# Sequence Changes in a Minibinder Against a Flavobacteriales SIGNAL Peptide Protein

The target is a SIGNAL peptide protein from a Flavobacteriales bacterium; the sequence shown may be a single domain of it.

Target sequence: MKKMKKLFALTIGLFFSLITLAQSESDVILGDWYNQEKDAIIKIYKEDGKYHGKITWMLNPLDKNGNPKTDPLNPDESMQSRSRMGMIIMYNFEYNSDNEWDNGNIYDPKSGNEYSGTMTLTSKNHLNLRGYVGIPLFGRTSNWSRKLD

Starting design, the first reference: MKLRLIDSDGTKFKDIDGRNRELLAYFEAEDGKFDIAVAEDLDAEGDPDAPPVEVFVAKKTKNGKIVGNPEEFEMPVKDADAFIEALQ

The predicted pose of the binder on its target:
Amino acid sequence: MKKMKKLFALTIGLFFSLITLAQSESDVILGDWYNQEKDAIIKIYKEDGKYHGKITWMLNPLDKNGNPKTDPLNPDESMQSRSRMGMIIMYNFEYNSDNEWDNGNIYDPKSGNEYSGTMTLTSKNHLNLRGYVGIPLFGRTSNWSRKLD
Amino acid sequence: MKLRLIDSDGTKFKDIDGRNRELLAYFEAEDGKFDIAVAEDLDAEGDPDAPPVEVFVAKKTKNGKIVGNPEEFEMPVKDADAFIEALQ
């Protein structure tokens, strides 16, 4: 009975360790990220097992009239007045393995276009965001860098 | 190195920049490390009688996802069939 309890506890301990490692890998992408142009900070957060990103800072938060930037290029006119600050521009990304988050969506308020998305961590503090329409090879990748505190 | 032809049906599409293109051929490397696409830029204005063909070489992750931006080079339309044949 003592040997069986010891073996069972060891097995359970290994299982929890694997679960903790997997959560740590998938959650490494959480936090604040500068886009490639460094004109915005995107906060990557998790909700209901999926990963999203919202604008939390912009280098130029005001339009030419001194008003907070909105979403004037959105193809849905009813959404054009929404605030750009706090806008969710990345959503529904799902962790795969090997530092990849797939099957996501990207909205670019500078064009009003939506893309399919993949994120790949190239290091702890650098990620590649790839956006595409249809054929993935004909997309564009931008490199984002973690905002370090 | 061996390439596997995946598609050669001439599918027309718009790329992420909104350019009209025709996919002339799509190849996968058998080791899974990269893809090659051969596509015509239907919006090219440099020679209206011979729109450029572009070749894209893109690296893949071990999960099969395209990573980074492709390497690109151009060729005249008249050379495309021979190039595609040479890759097969």
């Amino acid at each position: 009975m003592k040997k069986m309890k010891k073996l069972f506890a060891l097995t359970i301990g290994l299982f929890f360790s694997l679960i903790t490692l997997a959560q740590s890998e998938s959650d490494v992408i959480l936090g604040d990220w500068y886009n490639q142009e460094k004109d915005a900070i995107i906060k990557i957060y998790k909700e209901d097992g999926k990963y999203h990103g919202k604008i939390t800072w912009m280098l130029n938060p005001l339009d030419k009239n001194g008003n907070p930037k909105t979403d004037p290029l959105n193809p849905d006119e009813s959404m054009q007045s929404r605030s750009r600050m706090g806008m969710i521009i990345m959503y529904n990304f799902e962790y795969n393995s090997d530092n990849e988050w797939d099957n996501g969506n990207i909205y670019d308020p500078k064009s009003g276009n939506e893309y399919s998305g993949t994120m790949t961590l190239t290091s702890k503090n650098h990620l590649n965001l790839r956006g595409y329409v249809g054929i993935p090879l004909f997309g564009r990748t931008s490199n984002w860098s973690r905002k370090l505190d | 190195m061996k390439l596997r032809l995946i598609d050669s049906d001439g599918t027309k599409f718009k790329d992420i920049d909104g350019r009209n293109r025709e996919l002339l051929a799509y190849f996968e490397a058998e080791d899974g490390k990269f893809d090659i696409a051969v596509a015509e830029d239907l919006d090219a204005e440099g020679d209206p009688d011979a729109p450029p063909v572009e070749v894209f070489v893109a690296k893949k992750t071990k999960n099969g996802k395209i990573v980074g931006n492709p390497e690109e080079f151009e060729m005249p339309v008249k050379d495309a069939d021979a190039f595609i044949e040479a890759l097969q």

No binding was measured for this account: the structures are computed, and so is the effect of every change.

## 1. Asp17Thr

The first design carried Asp17Thr, and its predicted affinity fell relative to the reference. Asp17 lies in a binder loop, where it formed a salt bridge with target Arg140. Thr17 had only slight contact with that arginine. The likely reason is charge: threonine is neutral and cannot replace the ionic pairing. The reference was kept.

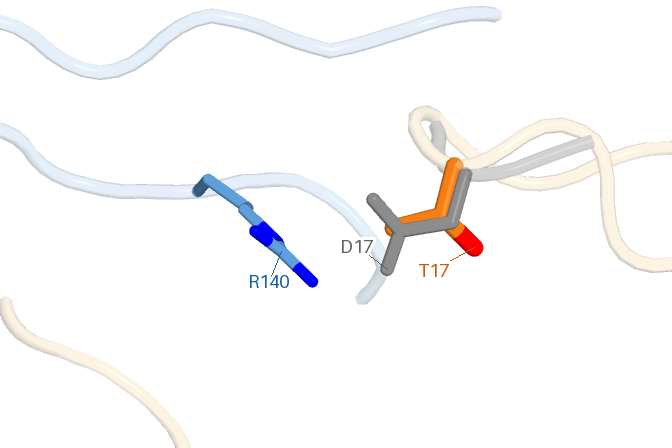
Close-up of Asp17Thr, with the old side chain in gray, the new one in orange and target Arg140 in blue. Throughout, dashed lines are the polar contacts of just the one model drawn; a bond that most other predictions lack is treated as absent in the text.

## 2. Ala58Met

Ala58Met, on binder strand 5, was strongly disfavored by the calculation. In the reference, the small Ala58 side chain rested against target Leu137. The variant was not placed reliably on the target, so no new contacts can be read. Methionine is much the larger residue, and a lack of room is a possible cause. The reference did not change.

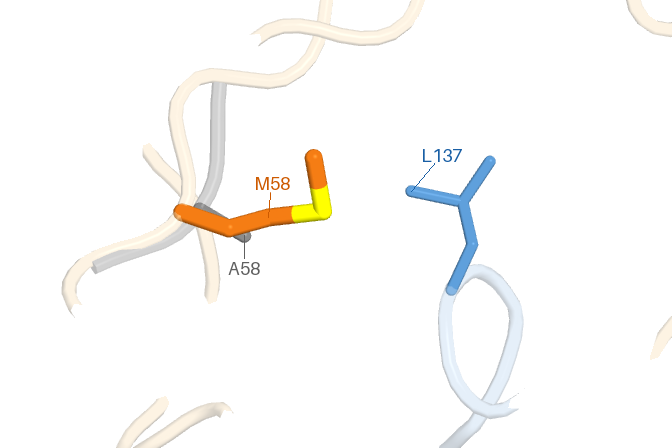
Close-up of Ala58Met beside target Leu137.

## 3. Asp17Leu

With Asp17Leu, the design was predicted to bind worse than the reference, which still had Asp17. The salt bridge to target Arg140 was replaced by nonpolar contact between Leu17 and the same arginine. Elsewhere, binder Asn69 lost its contact with target Thr141. As with threonine, the missing negative charge probably matters, and here touching the arginine did not make up for it. The reference stood.

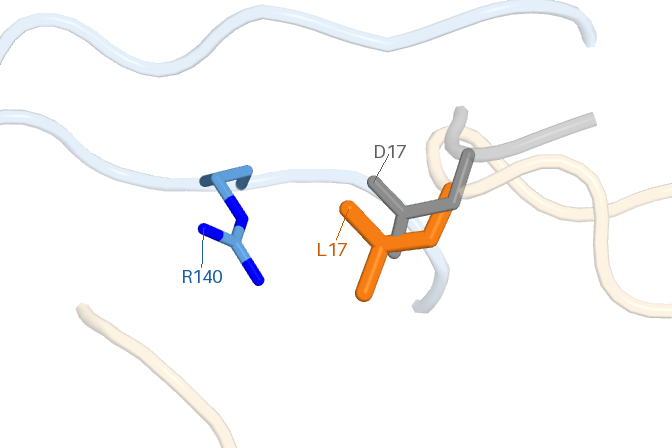
Close-up of Asp17Leu beside target Arg140.

## 4. Asp35Pro

Asp35Pro, on binder strand 4, was predicted to be severely harmful. Asp35 had made only marginal contact with target Leu137, so little was there to lose at the interface itself. The variant had no dependable modelled position on the target. Proline lacks the backbone N–H that strands commonly use for hydrogen bonding, so damage to the binder's own strand is a plausible reason. The reference was retained.

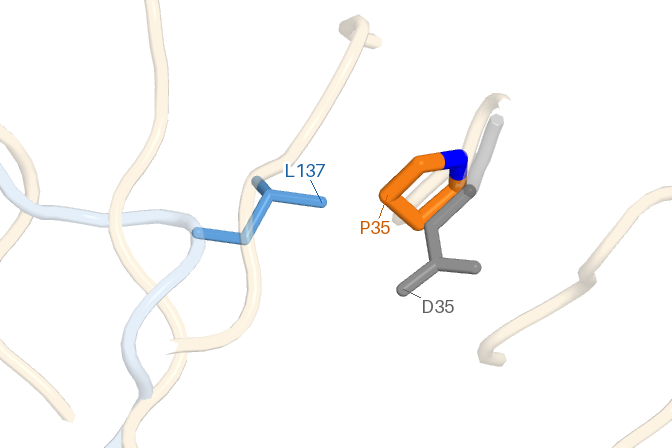
Close-up of Asp35Pro, laid onto the earlier design's pose, with target Leu137.

## 5. Asn63Asp

The change Asn63Asp was predicted to be harmful. In its loop, the Asn63 side chain hydrogen-bonded to target Glu100 and to the backbone of target Ser97. Neither bond remained in the variant, and Asp63 sat close to Glu100. Two negative charges side by side would be expected to repel, which fits the decline. Asn63 stayed in the reference.

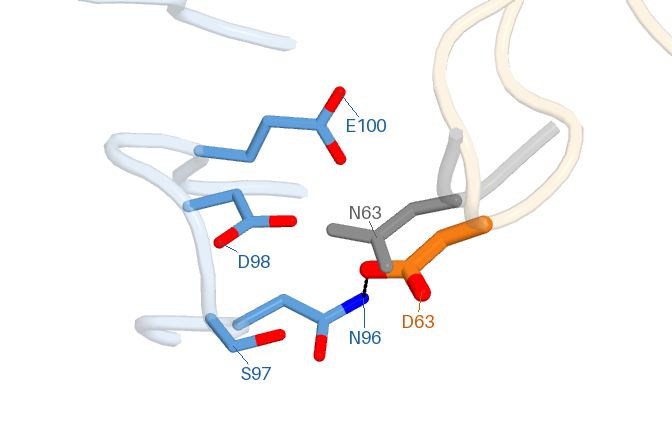
Close-up of Asn63Asp with target Asn96, Ser97, Asp98 and Glu100.

## 6. Leu23Ile

Leu23Ile, on binder strand 3, left predicted affinity essentially unchanged. Leu23 lay against target Phe138, and so did Ile23. Both side chains are nonpolar and similar in size, which probably explains why the exchange was harmless. With no gain to carry forward, the reference kept Leu23.

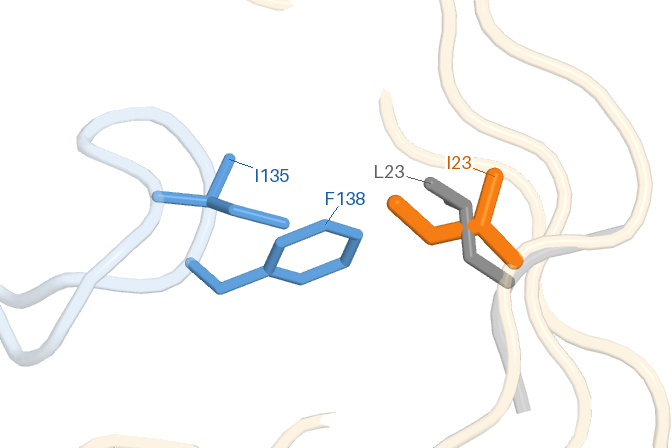
Close-up of Leu23Ile with target Ile135 and Phe138.

## 7. Gly68Asp

For the loop change Gly68Asp, the modelled interface improved, and the variant became the new reference. The backbone of Gly68 had hydrogen-bonded to target Arg130 and Thr141. Asp68 kept the backbone bond to Arg130, and its side chain added one to target Asn128. Its neighbors shifted too: Val67 gained contact with target Thr120 and a backbone hydrogen bond to Thr141, Asn69 gained a hydrogen bond to Arg130, and Ile66 lost contact with target Pro136. Glycine has no side chain to offer Asn128, so the added polar group probably contributed.

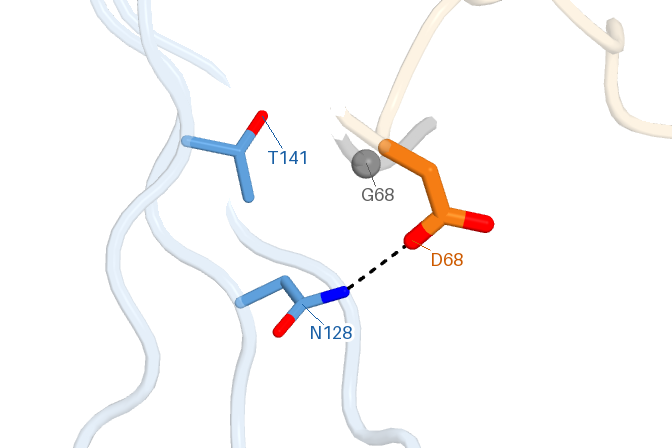
Close-up of Gly68Asp with target Asn128 and Thr141.

## 8. Asp35Thr

Asp35Thr, tested in the Asp68 reference, was predicted to bind far worse. Yet Thr35 made fuller contact with target Leu137 than Asp35 had, while binder Tyr26 gained contact with target Ile135 and Ile66 with Pro136. The one listed loss was the hydrogen bond from Asn69 to target Arg130. These contacts do not explain so large a drop. The reference remained as it was.

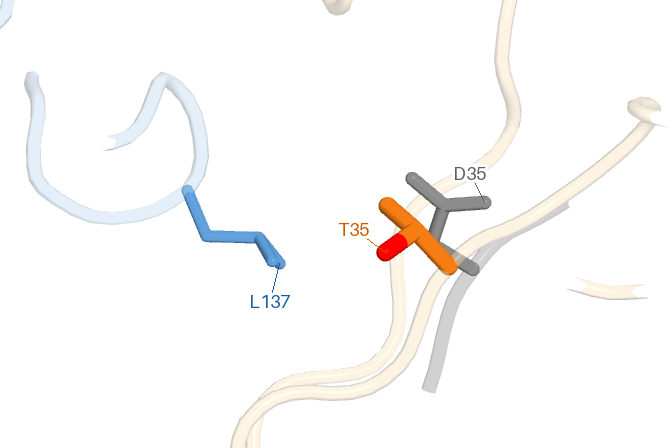
Close-up of Asp35Thr beside target Leu137.

## 9. Asn63Gln

Asn63Gln was disfavored by the calculation. In the current reference, Asn63 touched target Asn96 and Glu100, and it hydrogen-bonded to Glu100 and to both the side chain and backbone of Ser97. Gln63 instead contacted and hydrogen-bonded to target Asp98. Binder Ile16 also gained contact with target Gly131. Glutamine has the same amide group on a longer side chain, and that extra length probably carried it away from the original partners. Asn63 was kept.

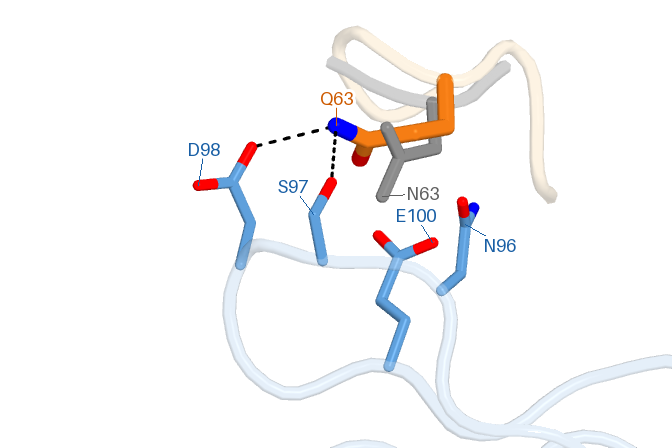
Close-up of Asn63Gln with target Asn96, Ser97, Asp98 and Glu100.

## 10. Asn63Gly

At the same position, Asn63Gly also lowered predicted affinity. The side-chain hydrogen bonds to target Ser97 and Glu100 disappeared, and Gly63 made no lasting contact with the target. The simplest inference is that glycine has no side chain with which to form them. The reference was not replaced.

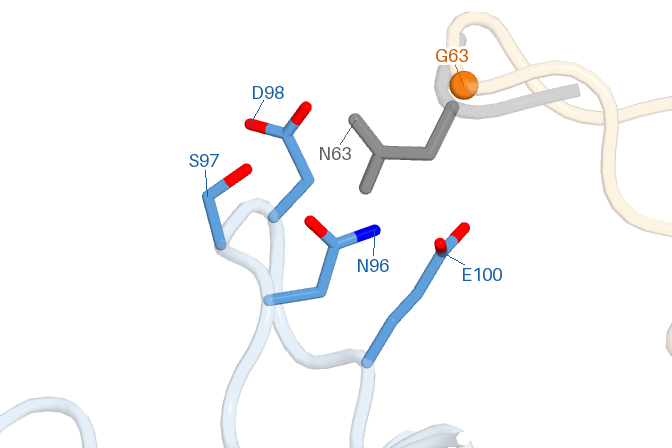
Close-up of Asn63Gly with target Asn96, Ser97, Asp98 and Glu100.

## 11. Tyr26Arg

Tyr26Arg, on binder strand 3, was predicted to bind worse. Tyr26 lay against target Leu137, and Arg26 still touched it, so the contact survived in name. Its character changed, however: a charged side chain is probably a poorer match for nonpolar leucine than an aromatic ring. Tyr26 remained in the reference.

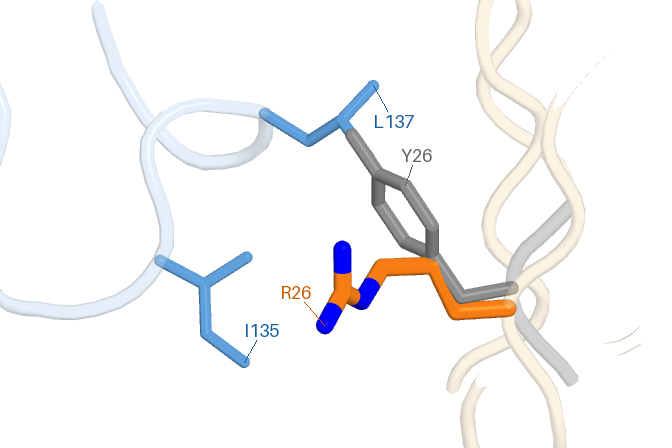
Close-up of Tyr26Arg with target Ile135 and Leu137.

## 12. Ile16His

The loop change Ile16His caused the modelled interface to deteriorate, even though its contacts increased. Ile16 had touched target Tyr115, Gly139 and Arg140. His16 kept all three, added Gly131, and formed a backbone-to-backbone hydrogen bond with target Phe138. The contacts therefore do not account for the lower ranking. The reference retained Ile16.

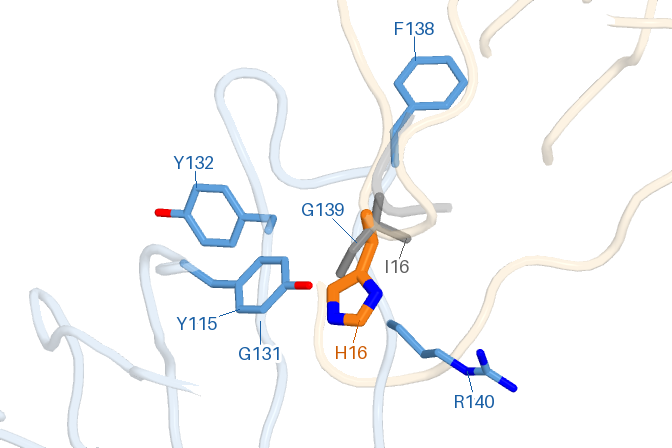
Close-up of Ile16His with target Tyr115, Gly131, Tyr132, Phe138, Gly139 and Arg140.

## 13. Lys65Asp

Lys65Asp was predicted to be highly damaging. The loop residue Lys65 sat against target Glu100 and Asp102, both acidic. The variant could not be placed with confidence, so its contacts are unknown. Still, the change swaps a positive charge for a negative one beside two negative residues, and repulsion is a likely cause. Lys65 was kept.

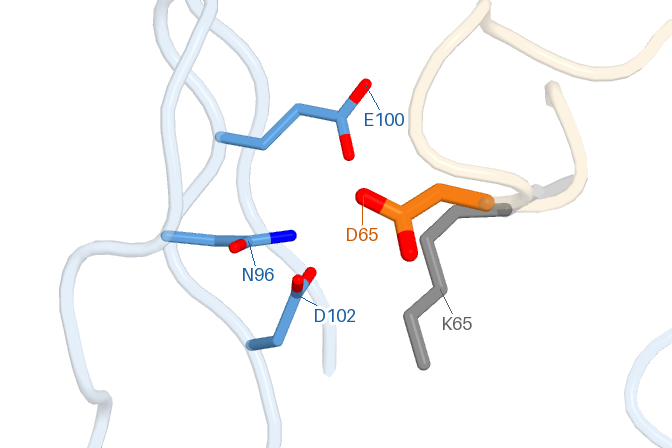
Close-up of Lys65Asp, laid onto the earlier design's pose, with target Asn96, Glu100 and Asp102.

## 14. Lys62Ser

Lys62Ser was predicted to be neutral, with binding about equal to the reference. Lys62, in a loop, had only a glancing contact with target Asp98, whereas Ser62 hydrogen-bonded to it. The new bond may have offset the loss of a positive charge near an acidic residue. The reference still carried Lys62.

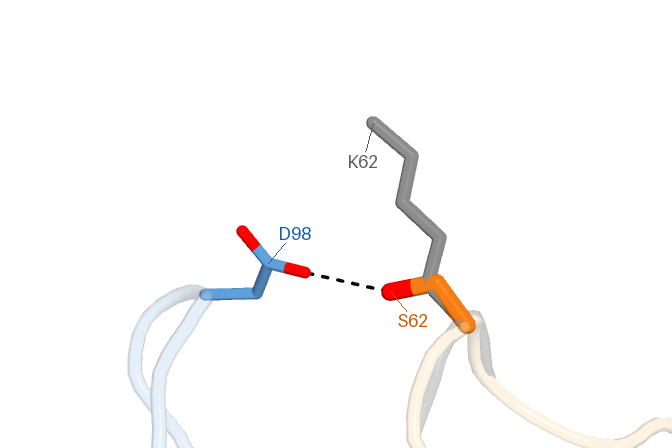
Close-up of Lys62Ser beside target Asp98.

## 15. Ile66Leu

Ile66Leu produced a large fall in predicted affinity. Ile66 occupies a loop and contacted target Arg130 and Leu137. No trustworthy arrangement was modelled for the variant. Isoleucine and leucine are both nonpolar and equal in atom count, differing in where they branch; the contacts do not show why this mattered so much. Ile66 stayed.

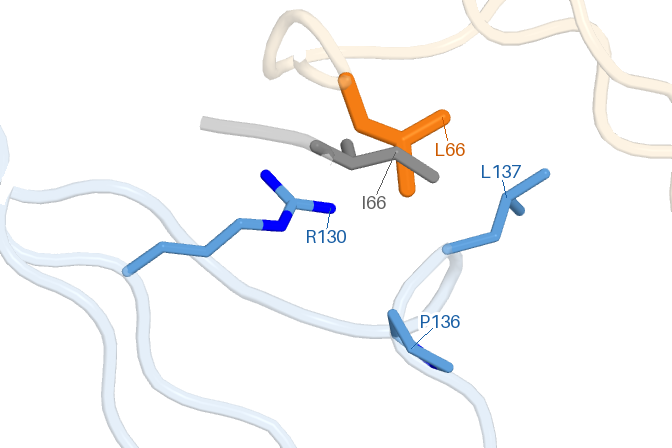
Close-up of Ile66Leu with target Arg130, Pro136 and Leu137.

## 16. Ala58Phe

Ala58Phe was predicted to bind far worse. Phe58 kept the contact with target Leu137 and added Pro136; binder Phe13 gained Leu137, and Ile66 gained Pro136. Against this, Leu23 and Ala37 lost contact with target Phe138, and Tyr26 lost Leu137. A bulky ring in place of alanine probably displaced these neighbors, in keeping with the poor result for methionine. The reference kept Ala58.

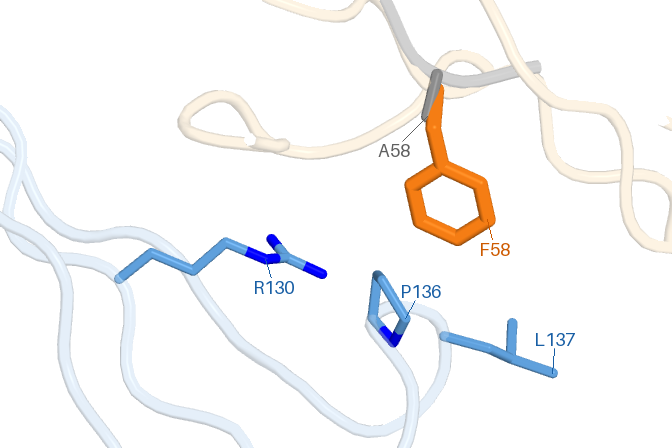
Close-up of Ala58Phe with target Arg130, Pro136 and Leu137.

## 17. Ala39Glu

Ala39Glu, on binder strand 4, was heavily disfavored by the calculation. Ala39 rested against target Phe138, but the variant had no reliable modelled pose. Glutamate is both larger than alanine and charged, so it is probably ill suited to a place beside a nonpolar aromatic ring. The reference was left unaltered.

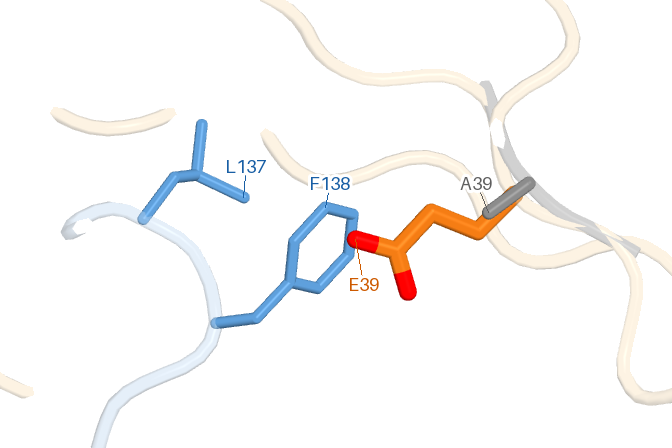
Close-up of Ala39Glu, laid onto the earlier design's pose, with target Leu137 and Phe138.

## 18. Pro70Thr

Pro70Thr, in a binder loop, was predicted to be strongly harmful. Pro70 touched target Leu137, and the variant's position on the target could not be modelled with confidence. Threonine is more polar and lacks proline's rigid ring; either difference might matter, but the contacts cannot decide between them. Pro70 remained.

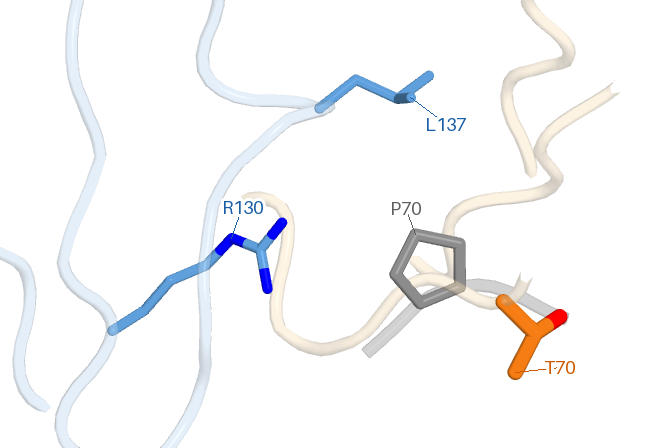
Close-up of Pro70Thr with target Arg130 and Leu137.

## 19. Phe56Arg

With Phe56Arg, on binder strand 5, predicted affinity rose, and the variant became the reference. Phe56 had lain against target Leu137 and Phe138. Arg56 kept both contacts, and its side chain added a hydrogen bond to the backbone of Leu137. Ile16 gained contact with target Gly131, Arg21 with Phe138, and Ile66 with Pro136, while Leu23 lost Phe138. The added hydrogen bond, made without giving up the nonpolar contacts, is a probable reason.

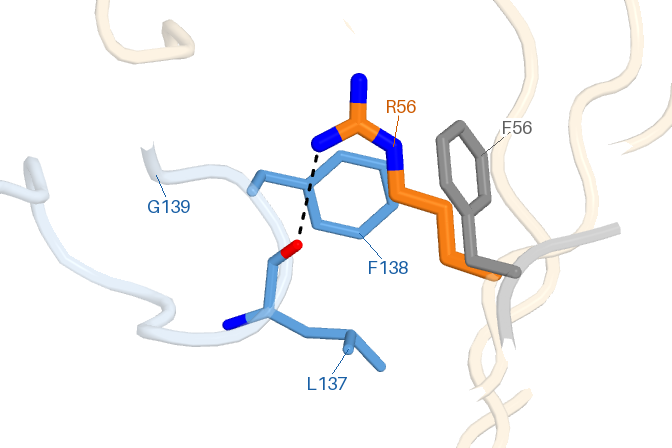
Close-up of Phe56Arg with target Leu137, Phe138 and Gly139.

## The Final Design

The last reference was the best design overall. It combines Gly68Asp and Phe56Arg and is predicted to bind far better than the starting design.

Final design: MKLRLIDSDGTKFKDIDGRNRELLAYFEAEDGKFDIAVAEDLDAEGDPDAPPVEVRVAKKTKNGKIVDNPEEFEMPVKDADAFIEALQ

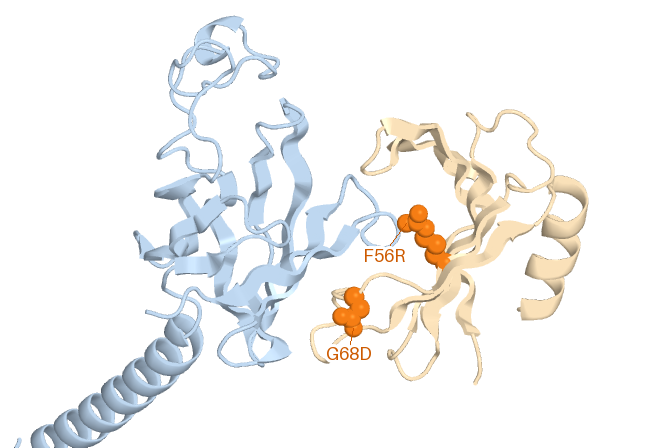
The whole final complex, with the target in pale blue, the binder in pale orange, and Arg56 and Asp68 as orange spheres.

## What This Target Wants from a Binder

The predictions favor a binder that covers the target's nonpolar loop, Ile135 to Phe138, with closely fitted side chains. Alanine is favored at position 58, where both larger residues tested did badly, and at 39, where glutamate did. Position 23 accepts leucine or isoleucine, and tyrosine is preferred to arginine at 26. Yet a charged residue is not always unwelcome here: Arg56 was favored while touching the same loop and bonding to its backbone. Ile66 and Pro70 should be left alone, as should Ile16, though the contacts do not fully explain why.

Around this loop, polar partners need matching. A negative charge at 17 suits target Arg140, and Asp68 suits the region of Asn128 and Arg130. Near the acidic residues Glu100 and Asp102, Lys65 is favored and aspartate is to be avoided. Asn63 appears to need both its amide and its length, since aspartate, glutamine and glycine all fell short. Position 62 tolerates lysine or serine. Asp35 is best kept despite its slight contact with the target, for reasons the interface does not reveal.